# Fitting a nanobody to a DUF397 protein

A methionine sits at the heart of this site on the DUF397 domain-containing protein of *Nocardia nova*, with a short helix on one side and strands bearing both nonpolar and charged residues nearby.

The target sequence is: MSDMQKVDVSVWFKSTFSDHGNACVEVRICDHEVLVRDSKYVGDVAAQPMIAVRASRWHEFLETVAGRGAGGKDGLPLIDYRNDGSVSLSAGTVTLTYTRPEWDAFRDGIEHNEFDSVPSAA

The starting nanobody (VHH) is: QVQLQESGGGLVQPGGSLRLSCAASGSGIDIFIAGWYRQAPGKQREPVAISISETYPEYAEPVKGRFTISRDNAQNKVYLQMNSLKPEDTAVYYCWLRERGRPEPSWGQGTQVTVSS

A model of the two together, with the target as the first chain:
């Protein structure tokens, strides 16, 4: 399964391990980047925080989330495991904060290759 | 801060077309996300179209199939082609964009679109 299906890049999607729909890491695949947002956001879509990861660096980012990377690499979002159990993802002045169950569902999806359909670097 | 200026609004008959343009001025603009909102009299403003990637725009249901968003990152312009216009499309249309790595959008001043006989 890991190598065959193209993700529907016209929609935001989330791990199948996420609890049904309310609070999760959402991902959208674009031409040259992958976007990450928080489904909990309420407000003006123009102001919704989103973090972009270059498509060529997406796999490296996923490895970091899975605990197999060094983290803090140039051009990748920073991951901060906070004392209250939440996890913050930061790029520039943009921060997304997730509960630990939301983050763990994201990691479980990574371990099941749910986010691997991103094009390689151009 | 990026400054945005819309143009192309006006009065048009039902079934007609208009093309809105939005020019972004500033140094070193790196457009991440751009879009259009509209606000009809007495209503809250609402999203119309959003361009995260030129390949995969999103549209509000009332305009799907009739409006097309596009952008030219080299010239720092965002466009909204509006076809088959209806009276309910009457509104002030606002361009917005967000630069990469920044949390807040920049907004234009708005351009009036009036669809009436």
């Amino acid at each position: 399964m890991s190598d065959m299906q193209k993700v529907d890049v016209s929609v935001w999607f989330k791990s199948t391990f996420s609890d049904h729909g309310n609070a999760c890491v959402e991902v959208r695949i674009c031409d040259h980047e992958v976007l990450v947002r928080d489904s909990k956001y309420v407000g003006d879509v123009a102001a919704q925080p989103m973090i972009a990861v270059r498509a060529s660096r997406w796999h490296e980012f996923l490895e970091t989330v899975a605990g197999r990377g060094a983290g803090g690499k140039d051009g990748l979002p920073l991951i901060d495991y906070r004392n209250d159990g939440s996890v913050s993802l930061s790029a520039g002045t943009v921060t997304l904060t997730y509960t630990r169950p939301e983050w763990d569902a994201f990691r479980d999806g990574i371990e099941h290759n749910e986010f691997d359909s991103v094009p390689s670097a151009a | 801060q990026v400054q945005l200026q819309e143009s192309g609004g006006g009065l048009v008959q039902p079934g007609g077309s208009l093309r809105l343009s939005c020019a972004a001025s500033g140094s070193g603009i790196d457009i991440f996300i751009a879009g259009w909102y509209r606000q009809a009299p007495g209503k809250q403003r609402e999203p119309v179209a959003i361009s995260i990637s030129e390949t995969y725009p999103e549209y509000a249901e009332p305009v799907k199939g009739r409006f097309t968003i596009s952008r030219d990152n080299a010239q720092n312009k965002v466009y909204l082609q509006m076809n088959s216009l209806k009276p309910e499309d009457t509104a002030v249309y606002y361009c917005w964009l967000r630069e990469r790595g920044r949390p807040e959008p920049s907004w234009g001043q708005g351009t009036q679109v009036t669809v009436s006989s």

All structures here are computed, and each mutation's effect is inferred from the predicted interface rather than measured. Every trial modifies the best design so far, called the parent, and is compared with it.

## CDR2 and the target's Leu35

What happens when I52Q puts a polar amide in the binder's CDR2? Predicted binding is much weaker. Ile52 rests against the target's Leu35, whereas the glutamine variant cannot be placed reliably on the target. The position probably needs a nonpolar side chain, and isoleucine stays.

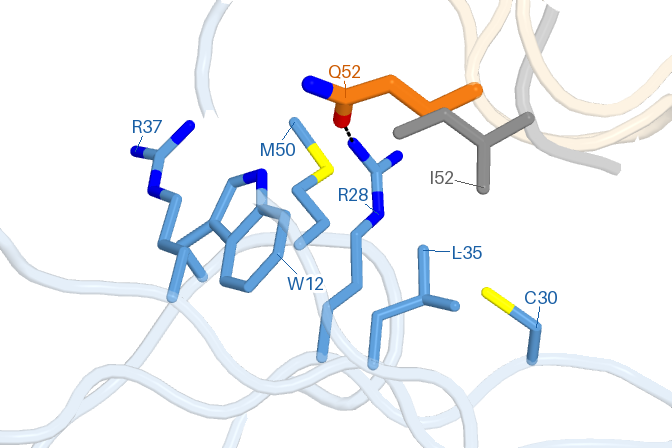
I52Q, with the old side chain gray, the new one orange and target residues, including Arg28, Leu35 and Met50, blue. In every panel, a dashed line is a polar contact in that particular model; some don't hold up in repeat predictions, and the text doesn't count them.

## The middle of CDR3

Does it matter if R102I removes a positive charge from CDR3? The predicted effect is neutral. Arginine and isoleucine both only graze the target's Thr93 and Val94, so there seems little to gain or lose here. The parent is retained.

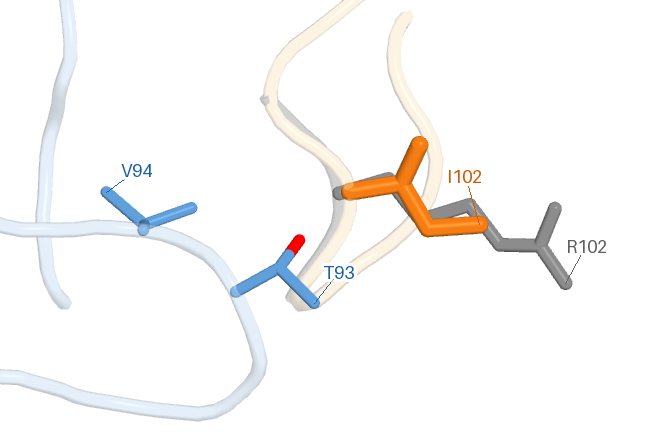
R102I beside the target's Thr93 and Val94.

How does R100Y, two positions earlier, fare? It is expected to help greatly, and becomes the parent. Arg100 forms a salt bridge with the target's Glu33. Tyrosine hydrogen-bonds to that glutamate instead and lies against both it and Ala52, so the ring plausibly adds packing while preserving a polar partnership. Elsewhere, CDR2 gains contacts and the framework loses some with the target's helix.

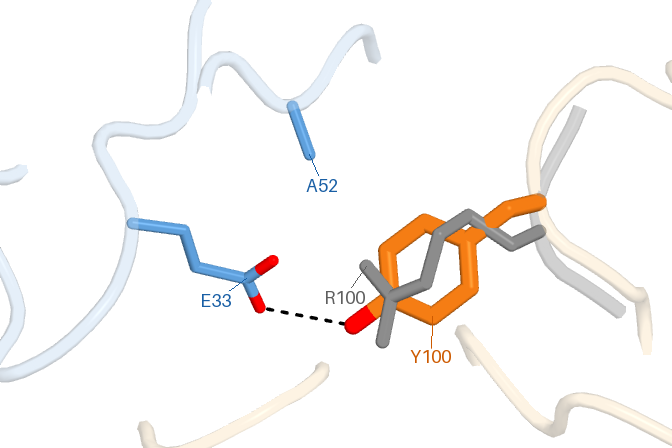
R100Y with the target's Glu33 and Ala52.

What if G101K gives the neighboring glycine a long side chain? Predicted binding is weaker, so glycine stays. The backbone of Gly101 hydrogen-bonds to the target's Thr93. Lysine preserves part of this interaction but loses the backbone-to-backbone bond, which may explain its cost in this parent.

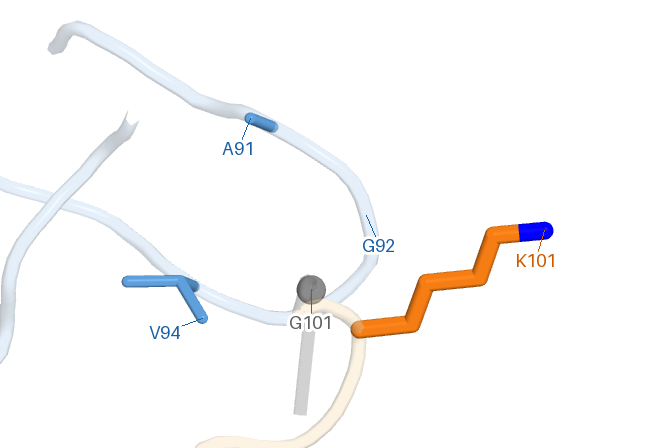
G101K near the target's Ala91, Gly92 and Val94.

## Across the binding loops

What comes of I50M/Y56S/R98S, spanning CDR2 and CDR3? The predicted effect is negative, and the set is dropped. Binder position 50 still touches the target's Val45, and position 56 still skims Arg28. Serine, however, loses the hydrogen bonds from Arg98 to the target backbone at Ala46 and Gln48. That is the likeliest cause, though the combination cannot establish it.

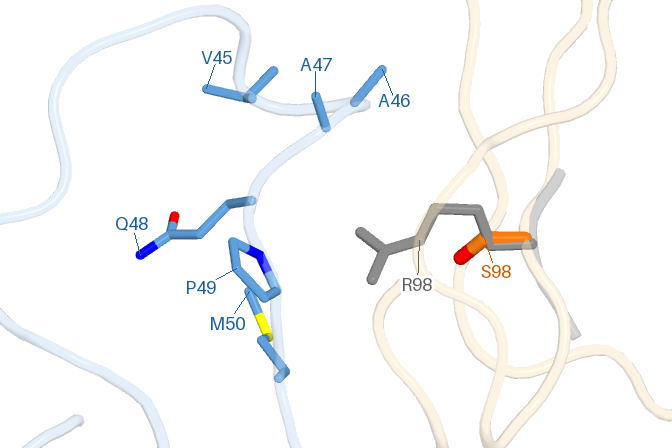
R98S beside the target stretch from Val45 to Met50.

And F32V/Y56R/P103L, with a mutation in each CDR? This set is expected to hurt badly and is discarded. In the parent, Phe32 nestles against the target's Leu35, Met50 and Ala52, Tyr56 brushes Arg28, and Pro103 meets Thr93 and Val94. The variant has no dependable bound arrangement, so contacts cannot assign the blame.

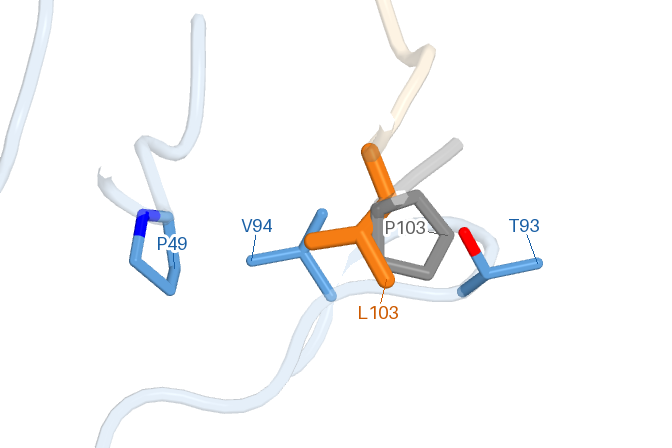
P103L with the target's Pro49, Thr93 and Val94.

## CDR3 and the target's Thr93

What does P103A do alone in CDR3? Predicted binding is stronger, making this the parent. Alanine keeps proline's packing against the target's Thr93 and Val94 and adds a hydrogen bond from its backbone to Thr93. Unlike proline, alanine has a backbone NH to donate, a plausible source of the gain.

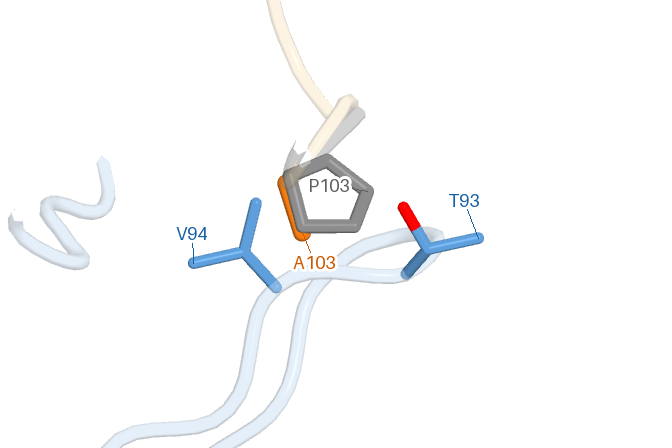
P103A against the target's Thr93 and Val94.

How does G101K behave with Ala103 in the same loop? Predicted binding is essentially unchanged, and the parent stands. Lysine now preserves glycine's hydrogen bonding to the target's Thr93 and also leans on Ala91. Its earlier penalty apparently depends on the surrounding loop, since the two parents differ only at position 103.

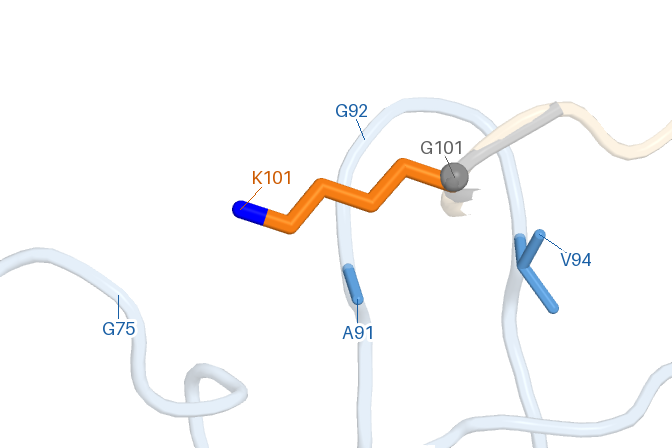
G101K among the target's Gly75, Ala91, Gly92 and Val94.

## Around the target's Met50 and Glu33

What follows when F32M exchanges a CDR1 ring for a flexible nonpolar chain? The predicted effect is strongly negative. Methionine still reaches the target's Met50 and Ala52 but loses Leu35, while the binder's Ser53 loses its contacts with Glu33 and Leu35. Hydrophobicity alone seems insufficient without the ring's breadth, and Phe32 stays.

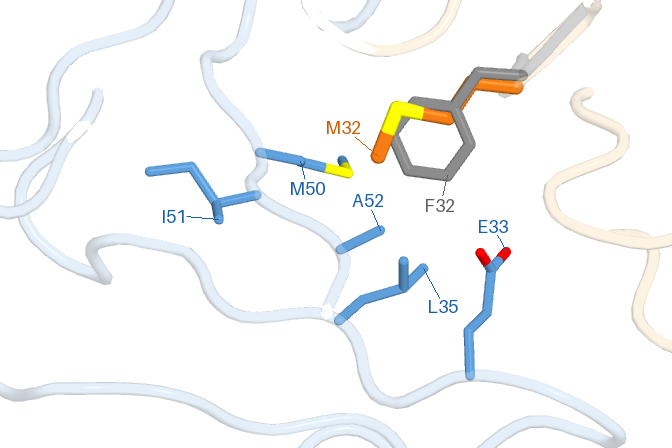
F32M with the target's Glu33, Leu35, Met50 and Ala52.

How does CDR3 respond to R98L? Predicted binding is far weaker, so arginine is kept. Arg98 hydrogen-bonds to the target backbone at Gln48, which a leucine side chain cannot do. Losing that donor is a reasonable explanation, although the variant yields no trustworthy complex to inspect.

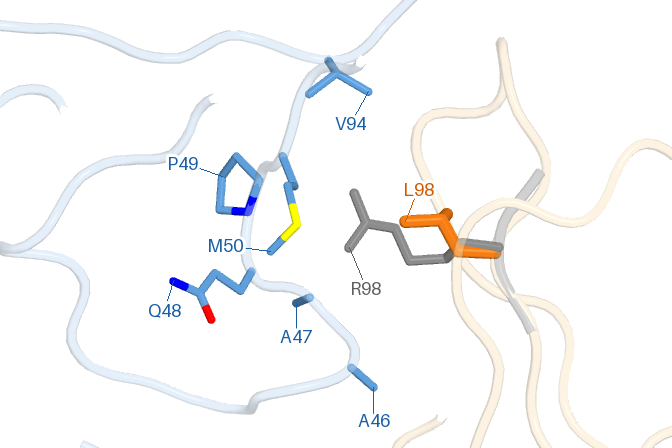
R98L laid onto the parent's pose, near the target's Ala46, Gln48 and Met50.

What is the effect of S53D, which adds an acid to CDR2? It is expected to hurt severely and is not adopted. Ser53 hydrogen-bonds to the target's Glu33 and touches Leu35. Aspartate gives up both, contacts Cys30 and brings its negative charge close to Glu33. Repulsion probably compounds the loss of serine's fit.

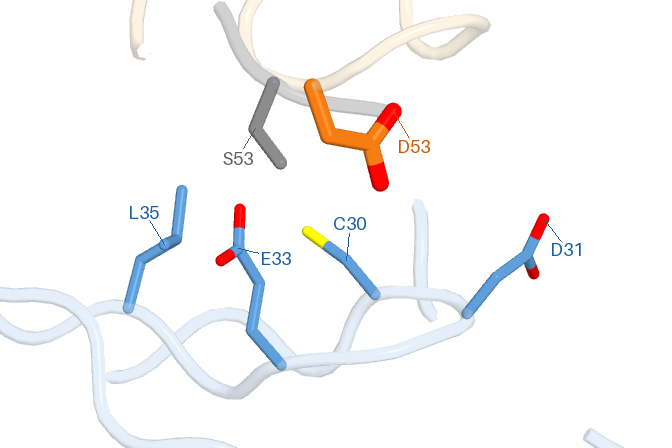
S53D among the target's Cys30, Asp31, Glu33 and Leu35.

What about enlarging a CDR1 side chain with I33Y? Predicted binding is weaker, and isoleucine remains. Tyrosine keeps the contact with the target's Met50 and adds a hydrogen bond to the Gln48 backbone. Meanwhile, the binder's Tyr37 loses its bond to the target's Val45 backbone, and Pro105 leaves the target's Ala46. The bulkier ring may disturb how the binder sits on the helix.

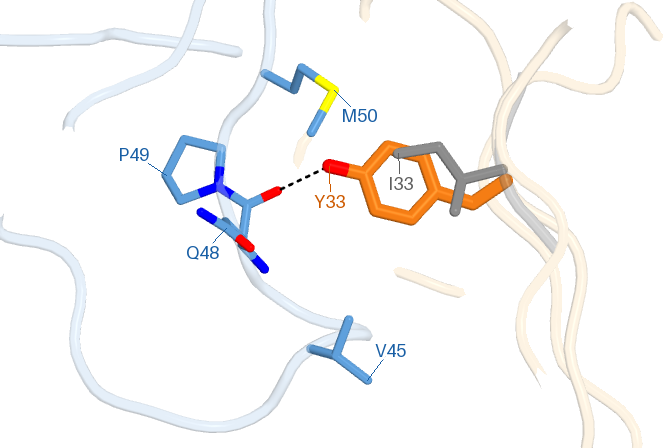
I33Y near the target's Val45, Gln48, Pro49 and Met50.

## The central patch and its flanks

Where does I52V/Y56T/G101K, in CDR2 and CDR3, lead? The predicted effect is positive, and all three mutations enter the parent. Valine maintains isoleucine's contact with the target's Met50. Whereas Tyr56 hardly reaches the target's Arg28, threonine settles against Asp8, hydrogen-bonding through both side chain and backbone. Lys101 again adds the target's Ala91. The Asp8 contacts are an attractive explanation, but this trial does not isolate them.

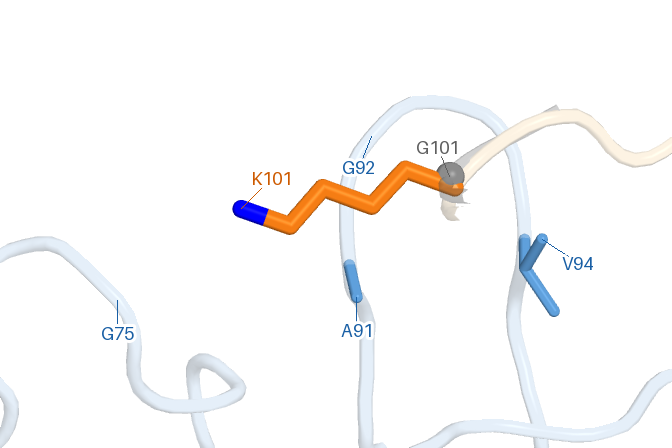
G101K, from the combined mutations, near the target's Gly75, Ala91, Gly92 and Val94.

How does F32V fare by itself in CDR1? Predicted binding is much weaker, so the parent is kept. Valine touches the target's Glu33 and Leu35 but loses Met50 and Ala52. A new salt bridge from the binder's Asp30 to the target's Arg54 does not compensate. Like methionine, valine appears unable to span the patch that phenylalanine covers.

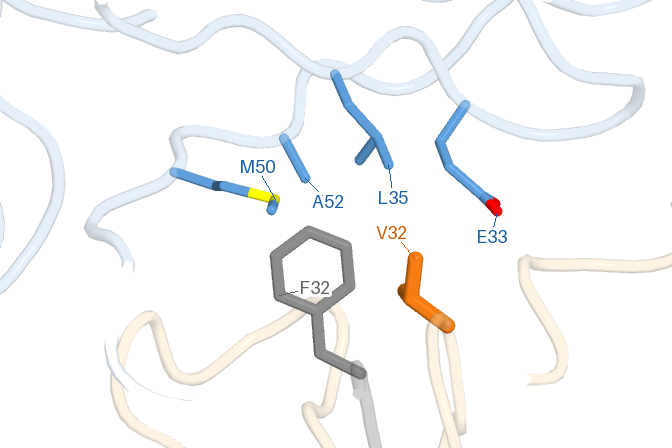
F32V with the target's Glu33, Leu35, Met50 and Ala52.

What results from S53T/T56Y/K101G, which branches a CDR2 serine and restores two original residues? The predicted effect is strongly negative, and none is carried forward. Thr53 meets the target's Cys30 in place of Glu33 and Leu35. Tyr56 trades the target's Asp8 for Ser10 and Arg28, while Gly101 keeps its bonds to Thr93 but loses Ala91. Threonine's extra methyl may fit poorly at position 53, though the causes are entangled.

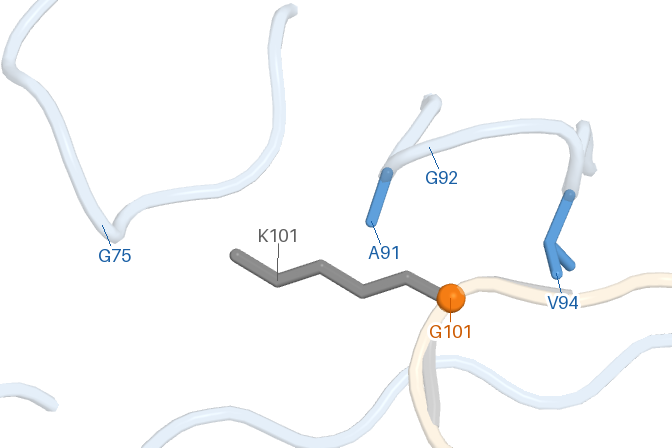
K101G near the target's Gly75, Ala91, Gly92 and Val94.

What does T56Y alone do in CDR2? It is expected to hurt, so threonine stays. Tyrosine abandons the target's Asp8 and makes only glancing contact with Arg28. This isolates a benefit of Thr56, probably from its hydrogen bonding. The larger loss in the preceding trial suggests an additional cost from S53T, K101G or both.

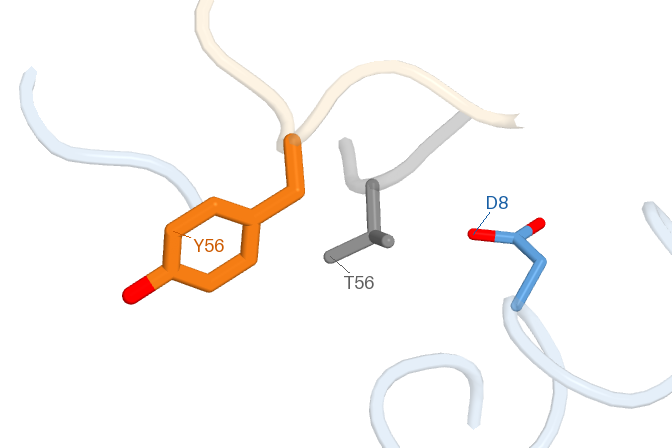
T56Y beside the target's Asp8.

## The whole interface

The best design carries I52V/Y56T/R100Y/G101K/P103A. Its interface is modelled with confidence, and its predicted binding is much stronger than the starting nanobody's.

Its sequence is: QVQLQESGGGLVQPGGSLRLSCAASGSGIDIFIAGWYRQAPGKQREPVAISVSETTPEYAEPVKGRFTISRDNAQNKVYLQMNSLKPEDTAVYYCWLREYKRAEPSWGQGTQVTVSS

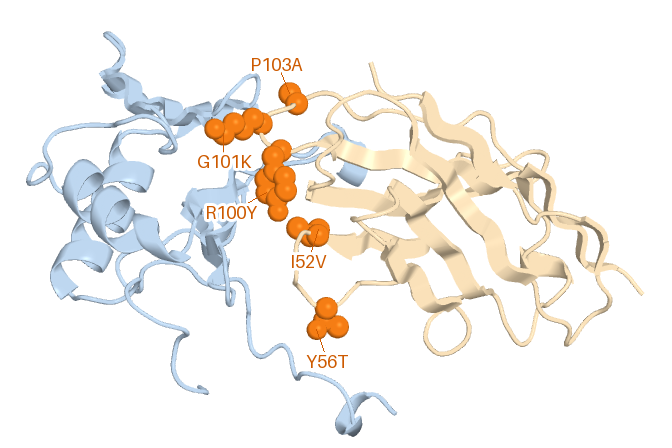
The final complex, with the target pale blue, the binder pale orange and side chains that differ from the start as orange spheres.

At the center, the predictions favor a closely fitted nonpolar surface. The binder's Phe32 spans the target's Leu35, Met50 and Ala52, supported by modest aliphatic side chains at binder positions 33 and 52. The binder's Tyr37, Trp96 and Trp107 cover the target's helix, though no trial tests them.

Around that center, they favor well-placed hydrogen bonds: a small Ser53 and an aromatic Tyr100 for the target's Glu33, Thr56 for its Asp8, and the long donor Arg98 for its Gln48 backbone. The target's Thr93 is best met by the CDR3 backbone, with alanine at position 103. Lysine at 101 is tolerated alongside that alanine, and position 102 accepts arginine or isoleucine.

The predictions argue against replacing the ring at binder position 32 with a smaller or flexible chain, and against tyrosine at 33, glutamine at 52, an acid at 53 or loss of the hydrogen-bond donor at 98.